Side-chain replacements in a minibinder against a VOC family protein

The target was a VOC family protein from Oscillospiraceae.

Target sequence: MSVSILDKLTPKVHAGYIVEDVEACLKSVQEKFGCALDVKSYIFAPTKSWSGGVDLGKLEMRIAMCPIGDKISMEFIQPLTPAGYHFLSLVASGDNLNHLAFTTDRFDECRAEVEAMGAVFVYEMVANDPVKGYRRNIYAKIPDIPGIVEILENATAYRPEEA

Starting binder sequence: SKAARNFLKVLEYFKDQLKEAQEEEEEGEDPEEVEAKLEELKRQIKQTIFALRFDVFPDDPEAKEALDAAKERVDDDPLEVIEELIDLAEAAA

Predicted starting complex, target first:
């Protein structure tokens, strides 16, 4: 009997929000929750990304990972390019809670298992940079399960031949 | 549906941008810049077809078939495709 996908995912969860303005969201969190945040946003550009086999071109987004206490993080994602999955999600829904994210050291196995469940990969990417290394990422819409499950490969060494 | 109404905003925006780019192309303005704009719009339309397929029409085989056929025509007939997408989204709105 094969190991369940739940045993292959690290129990580390963040909630991904697609938003119009990351800095406004960070300010609101600090004001509403009464906490001082030492969180800085940054610009992220995946090395490549695609949806449904379609190359999404060069995408940039502003991201902030905002820890809330010691149990969960809120990841705010602001599309800066008016293209791609995150931009279309923002247009369709406005500021929205988009996904729950899990990490794994067994990315290919997890991808194959959610695909066998009938998942549609609404967004896929590779990030490969000297600072954070190489990692793959999928957003999976699994039939009969509301919302998006993000499966993020734990980073490995930067691959300069694939840059 | 609410998703369909939101997607109509994006589709009308792309339609307007596509018409503007095609007018610039016919007038012979900056051909390299216009070609890049048109290729980007075609890429965005393909992404939108994918999103409509799963966010608006998850349980509609006829709409999915129309969307799949439309995807194959984006490069050749982008304005015709965008108008078909608007009609599909309006029907679901």
């Amino acid at each position: 009997m094969s190991v369940s996908i739940l045993d292959k995912l690290t129990p580390k969860v963040h909630a991904g929000y697609i938003v119009e303005d990351v800095e406004a969201c960070l300010k609101s969190v600090q004001e509403k929750f009464g906490c001082a945040l030492d969180v800085k946003s940054y610009i992220f550009a995946p090395t490549k990304s695609w949806s449904g086999g379609v190359d999404l071109g060069k995408l940039e987004m502003r991201i902030a990972m905002c820890p809330i206490g010691d149990k969960i993080s809120m990841e705010f994602i602001q599309p800066l390019t008016p293209a791609g999955y995150h931009f279309l999600s923002l247009v369709a829904s406005g500021d929205n809670l988009n996904h729950l994210a899990f990490t794994t050291d067994r990315f290919d196995e997890c991808r194959a298992e959610v695909e066998a469940m009938g998942a549609v990969f609404v967004y896929e990417m590779v990030a490969n940079d000297p600072v954070k290394g190489y990692r793959r990422n999928i957003y999976a819409k699994i039939p009969d399960i509301p919302g998006i499950v993000e499966i993020l490969e734990n980073a490995t060494a930067y691959r300069p031949e694939e840059a | 549906s609410k998703a369909a109404r939101n997607f109509l905003k994006v589709l009308e925006y792309f339609k307007d941008q596509l018409k503007e780019a095609q007018e610039e192309e016919e007038e012979g303005e900056d051909p390299e810049e216009v070609e890049a704009k048109l290729e980007e719009l075609k890429r965005q339309i393909k992404q939108t077809i994918f999103a409509l397929r799963f966010d608006v029409f998850p349980d509609d085989p006829e709409a999915k078939e129309a969307l799949d056929a439309a995807k194959e025509r984006v490069d050749d007939d982008p304005l015709e495709v965008i108008e078909e997408l608007i009609d599909l989204a309006e029907a679901a709105a």

Every structure and effect on binding described here was computed, not measured.

The first design carried L88Y, in helix 4 of the binder, and ranked higher than the starting sequence. The starting binder could not be placed reliably on the target, and the new tyrosine made no lasting contact with it, so the contacts did not explain the gain. L88Y was carried forward.

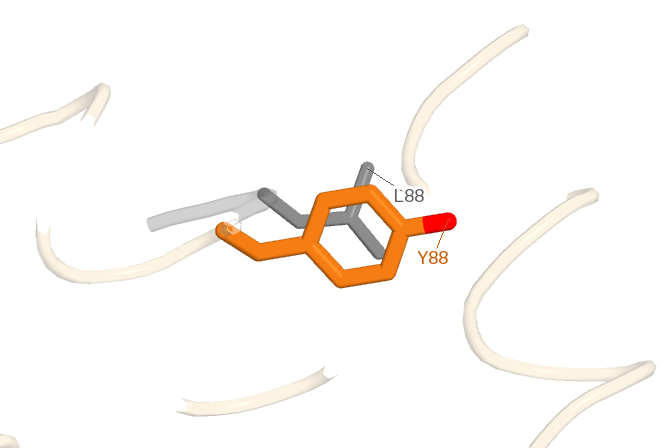
Binder replacement L88Y, with the old side chain in gray and the new one in orange; target residues, blue in close-ups, are too distant to appear here. Only one of the repeated predictions is pictured each time, with dashes for its possible hydrogen bonds; the text counts only contacts that most of the models share.

F14V, E23G and T48V were then introduced together and were predicted to improve binding. Binder positions 14 and 23, in helix 1, had no steady target contact before or after, while position 48, in helix 2, only grazed target L88 as either threonine or valine. The binder shifted, however. Its A3 left target A92 and its N6 gave up packing and a backbone hydrogen bond with target V91, while binder N6 and V10 settled against target A92 and binder Y13 against target F87. No single replacement could be credited, and all three were kept.

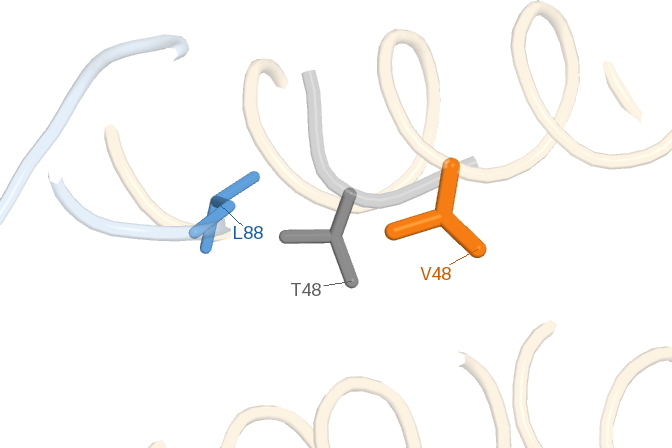
Binder replacement T48V beside target L88.

A design with E12K and Q44V ranked far lower than the best design so far. Binder E12 had made no lasting target contact, but Q44, in helix 2, had hydrogen-bonded to the backbone of target P82 and rested against target L88. The variant had no reliable placement. A valine side chain cannot form that bond, which made Q44V the likelier cause, although it was not tested alone. Neither replacement was kept.

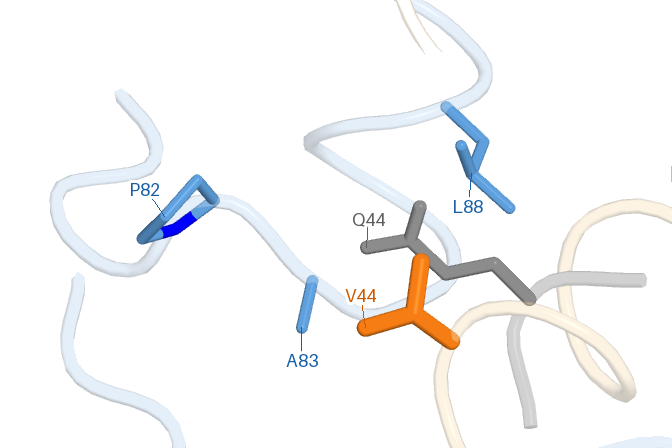
Binder replacement Q44V with target P82, A83 and L88.

The combination of K9M, Y13G and F50S was predicted to be very harmful. In binder helix 1, K9 had brushed target V91 and A92, and Y13 had lain against target F87 and V91. In helix 2, F50 had covered target G52, V120 and F121. Glycine and serine removed both aromatic rings, and the binder no longer had a well-defined position. Lost nonpolar surface was a plausible reason, but the effects could not be separated. The set was dropped.

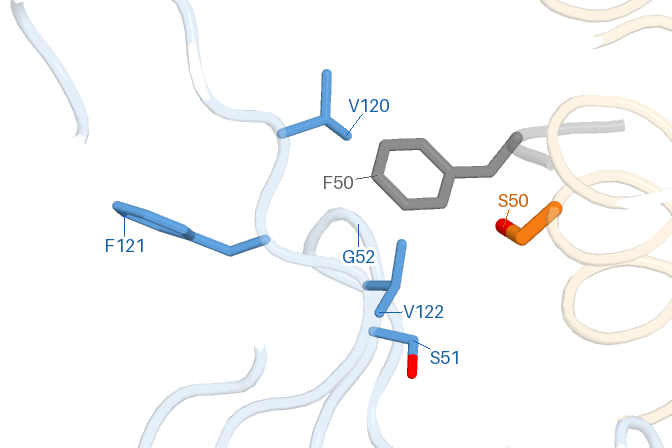
Binder replacement F50S with target S51, G52, V120, F121 and V122.

Next came V10I, E40Y and Q47Y, which together were predicted to impair binding severely. Binder V10 had sat against target V91 and A92, binder E40 against target A83, and binder Q47 against target L56 and L88. No dependable arrangement of the complex emerged afterward. Each replacement enlarged a side chain already touching the target, so crowding at one or more of these sites may have been responsible. None was retained.

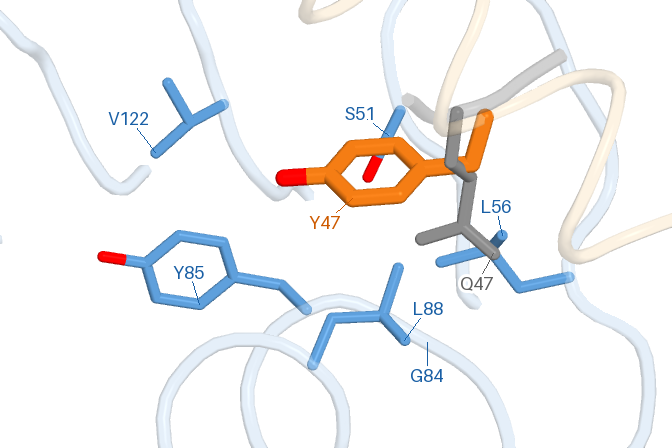
Binder replacement Q47Y among target residues including L56, G84, Y85 and L88.

With F50K alone, the design ranked far lower and was set aside. The binder's phenylalanine had lain across target loop residue G52 and strand residues V120 and F121, whereas the lysine variant could not be docked with any certainty. Glycine leaves its backbone exposed and valine is nonpolar, so this patch probably suited a flat ring better than a flexible chain ending in a charge.

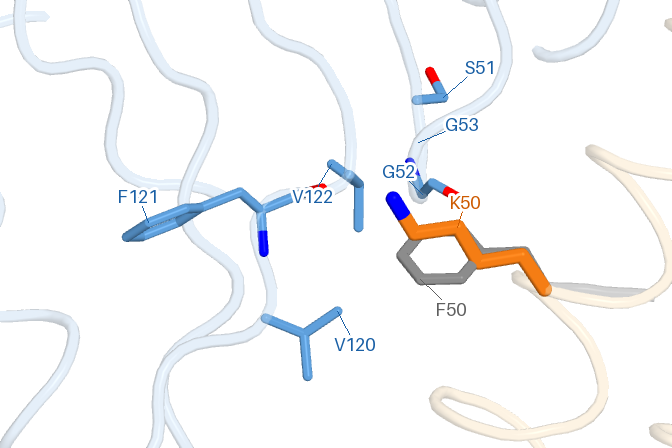
Binder replacement F50K, superimposed on the earlier design's position, near target residues including G52, V120 and F121.

F54Q, one turn further along helix 2, was predicted to be helpful. The old phenylalanine and the new glutamine both touched target V120. Binder D55 stopped packing against target K141, although the pair was joined by a salt bridge in the resulting design. Glutamine may have kept the useful contact while exposing less nonpolar surface to water, but the contacts alone did not account for the gain. This became the best design so far.

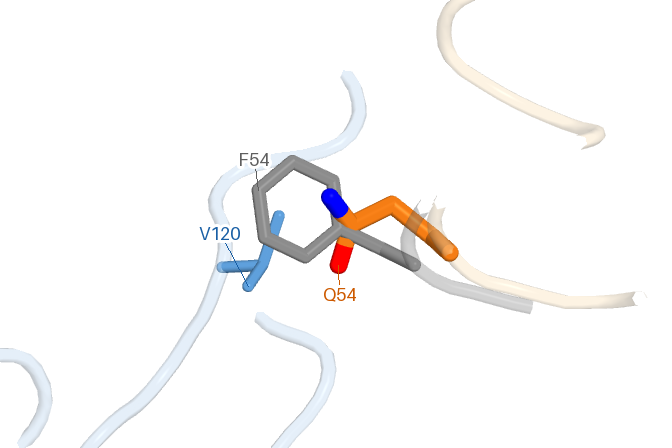
Binder replacement F54Q beside target V120.

The following design, Q44E, was predicted to impair binding greatly. Binder Q44 had hydrogen-bonded to the backbone of target P82 and leaned on target L88, while the glutamate touched target A83 instead. Binder E40 also lost target A83, and binder R43 lost target V54. Glutamate has nearly the shape of glutamine but lacks the amide hydrogens that a backbone carbonyl can accept, suggesting that this site needed a neutral donor. That would also fit the earlier design containing valine. Q44 stayed.

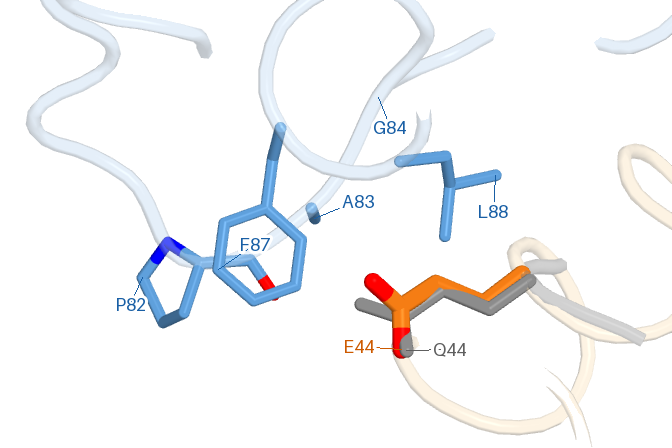
Binder replacement Q44E with target P82, A83, G84, F87 and L88.

F50L ranked far below the best design so far, in which binder F50 met target G52, V120 and V122. Leucine made no persistent target contact. Binder K71 gained a hydrogen bond to the backbone of target G52, but the salt bridge from binder D55 to target K141 disappeared. Nonpolar character alone was apparently insufficient, perhaps because leucine lacks the reach and flat face of the ring. The replacement was discarded.

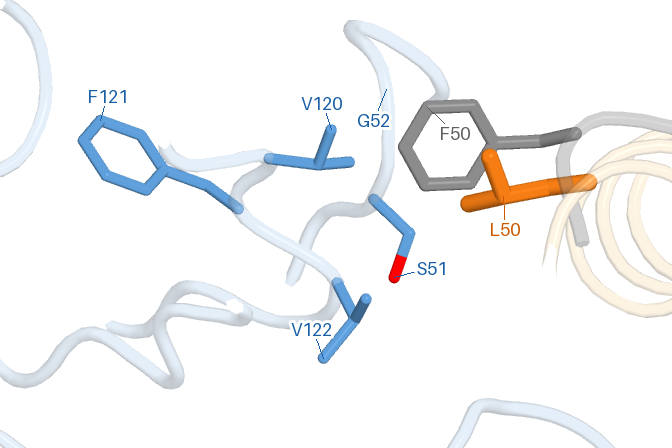
Binder replacement F50L with target S51, G52, V120, F121 and V122.

In helix 2, E40I was predicted to be strongly harmful and was not adopted. The glutamate had rested on target loop residue A83, whereas isoleucine found no steady partner. Binder Q44 also came away from target L88, and binder D55 lost its salt bridge to target K141. A shorter side chain branched near the backbone may have failed to reach the loop and altered how the whole helix sat.

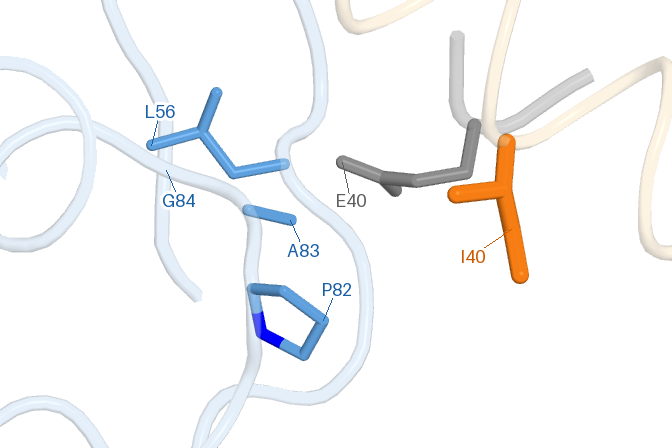
Binder replacement E40I with target L56, P82, A83 and G84.

Y13F, in helix 1, gave a design that ranked much lower. The tyrosine had touched target F87 and V91, and phenylalanine kept only F87. Contacts of binder N6 with target A92 and of binder Q44 with target L88 were lost as well. The residues differ only by a hydroxyl, for which no hydrogen bond to the target was seen. It may have helped position the ring, but the size of the effect was not fully explained. Y13 was retained.

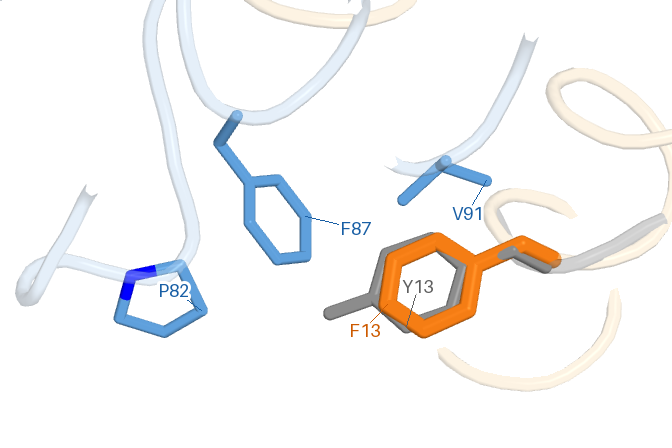
Binder replacement Y13F with target P82, F87 and V91.

The replacement F50I was predicted to impair binding sharply. Where binder F50 had spanned target G52, V120 and V122, isoleucine left the complex without a trustworthy geometry. As with leucine, a branched aliphatic group seemed unable to stand in for a broad ring bridging the target's loop and strand. The best design so far was unchanged.

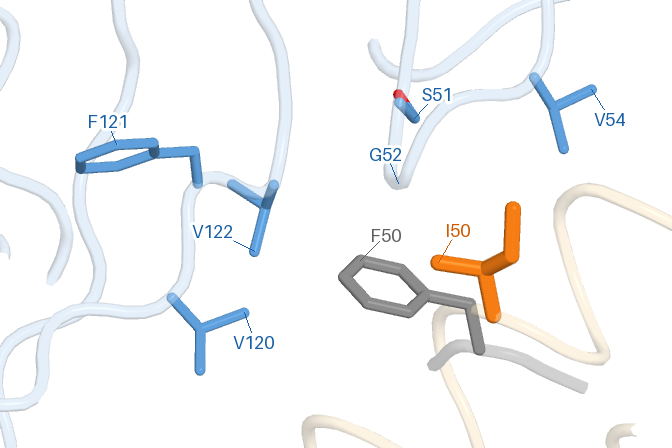
Binder replacement F50I near target residues including G52, V120 and V122.

V10M and F50M, made together, ranked far lower. Binder V10 had fitted against target V91 and A92, and binder F50 against target G52, V120 and V122. With both methionines present, the binder's location became uncertain. Methionine is longer than valine and more flexible than phenylalanine, so either site could have suffered, and this design did not distinguish them. Both replacements were dropped.

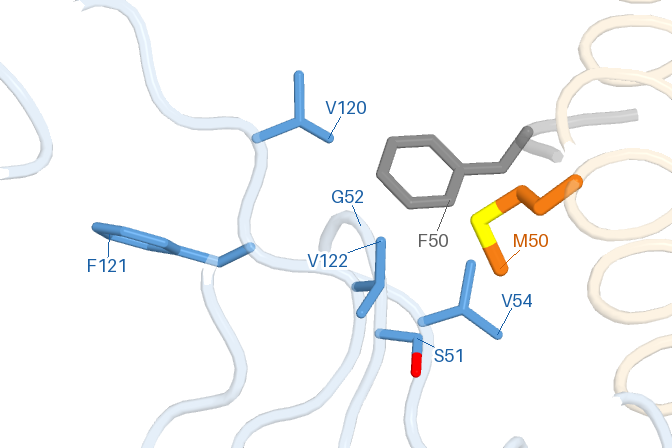
Binder replacement F50M near target residues including G52, V120 and V122.

A design combining E40L, F50N and D55G was predicted to be highly harmful and was rejected. These helix 2 positions had supplied, respectively, the contact with target A83, the ring over target G52, V120 and V122, and the salt bridge to target K141. No reliable binding mode remained. Glycine removes the charge and also tends to loosen helices, but single replacements at binder positions 40 and 50 had already been costly, so the share due to D55G was unknown.

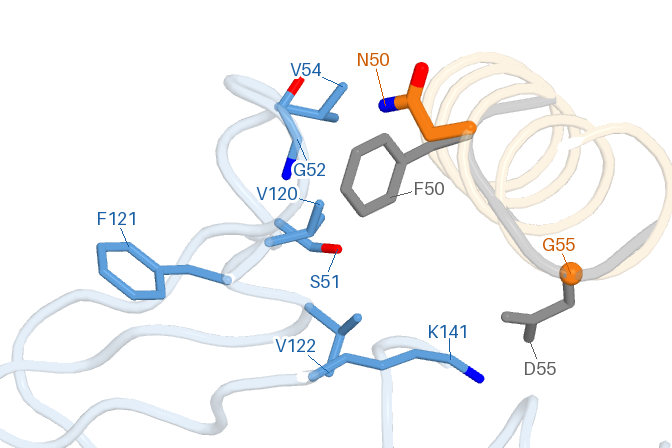
Binder replacements F50N and D55G, superimposed on the earlier design's position, near target residues including G52, V120, V122 and K141.

Q47D ranked far lower than the best design so far. Binder Q47, in helix 2, had nestled among target L56, G84 and L88, and the aspartate variant could not be positioned reliably. Aspartate is shorter and negatively charged, so it probably offered the leucines less surface while being costlier to remove from water. Glutamine was kept.

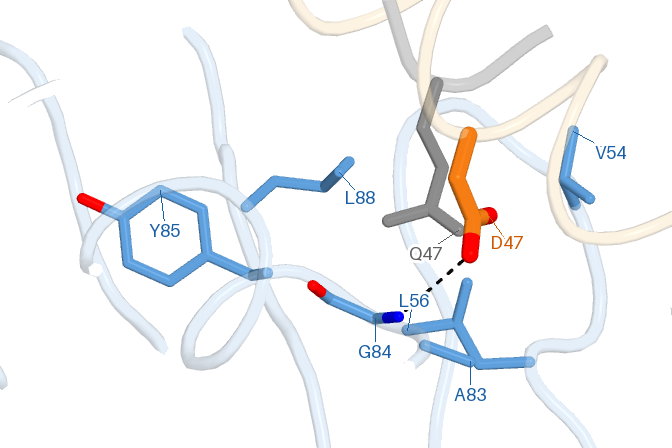
Binder replacement Q47D among target residues including L56, G84 and L88.

The pair E35K and K64L was predicted to improve binding. Neither binder position 35, in helix 2, nor position 64, in helix 3, held a steady contact with the target before or after, so the contacts offered no explanation. An effect on the binder's own charge distribution or helix packing was possible, and neither replacement could be singled out. Both were carried forward.

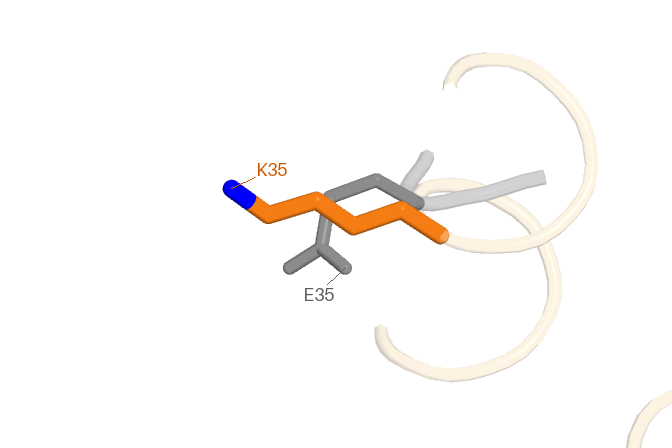
Binder replacement E35K, with no target residue near enough to be drawn.

With A21V and D55E, the design ranked much lower. Binder position 21, in helix 1, had no lasting target contact in either form. Binder D55 had formed the salt bridge with target K141, but the binder moved and E55 lay against target A92 instead. Binder N6 now touched target V91 and hydrogen-bonded to its backbone, and binder F7 met target L88. Meanwhile binder N6 and V10 left target A92, and binder Y13 left target F87. Keeping the negative charge did not preserve the arrangement, though either the longer acid or the bulkier valine could have disturbed it. Neither was kept.

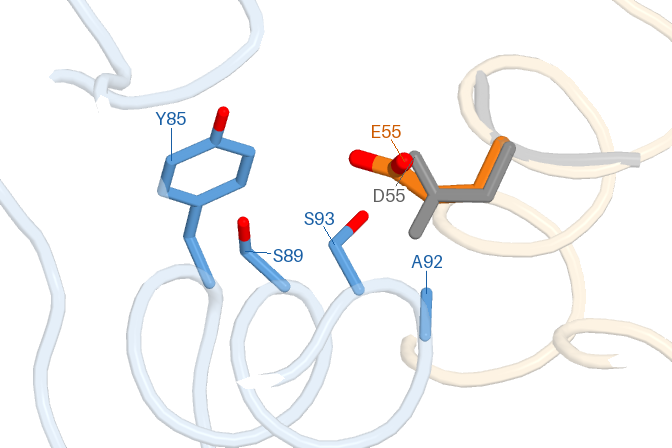
Binder replacement D55E, with the old binder superimposed on the new position, near target Y85, S89, A92 and S93.

Y13A was predicted to be harmful and was not adopted. Binder Y13 had lain against target F87 and V91, while alanine made no sustained contact. The binder shifted, bringing its A3 onto target A92 and its N6 onto target V91, with a hydrogen bond to that residue's backbone. Binder N6 and V10 lost target A92, and binder E40 lost target A83. The setback was milder than that of Y13F in an earlier background, perhaps because the new contacts partly compensated. Both results suggested that the complete tyrosine helped hold helix 1 in place.

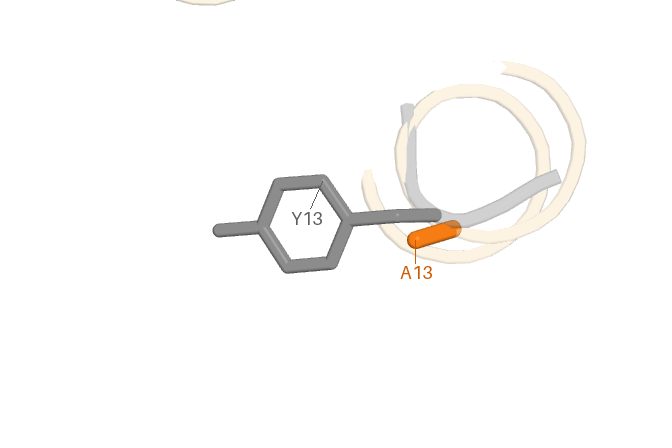
Binder replacement Y13A, with the old binder superimposed on the new position and no target residue near enough to be drawn.

The best design overall carried F14V, E23G, E35K, T48V, F54Q, K64L and L88Y. It ranked far higher than the starting design, and its interface was predicted with confidence.

Final binder sequence: SKAARNFLKVLEYVKDQLKEAQGEEEEGEDPEEVKAKLEELKRQIKQVIFALRQDVFPDDPEALEALDAAKERVDDDPLEVIEELIDYAEAAA

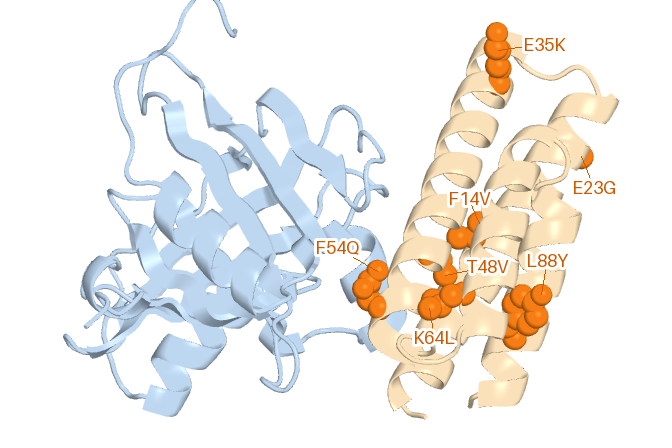
The whole final complex, with the target in pale blue, the binder in pale orange and the side chains that differ from the start as orange spheres.

The predictions favored a binder that presented helices 1 and 2 to a largely nonpolar target surface. In helix 1, binder N6 and V10 lay against target A92, with V10 also touching target V91, and binder Y13 covered target F87 and V91. Tyrosine was preferred there to both phenylalanine and alanine.

In helix 2, the best-supported preference was for phenylalanine at binder position 50, over target G52 and V120. Neutral glutamines were favored at position 44, bonding to the backbone of target P82 and touching target L88, and at position 47, against target L56 and L88. Glutamate was preferred to isoleucine at position 40, beside target A83, and glutamine to phenylalanine at position 54, beside target V120. Binder R43 against target V54 and binder D55 paired with target K141 completed the interface, although these, like binder N6 and V10, were never varied alone.

The predictions argued against aliphatic or lysine substitutes for the binder's ring at position 50, against acidic replacements at positions 44 and 47, and against trimming Y13. Less certainly, they disfavored added bulk at positions 10 and 47 and changes to D55. They favored leaving these central side chains intact, since even conservative replacements could be very costly, and the gains came from positions in light contact with the target or with no steady contact at all.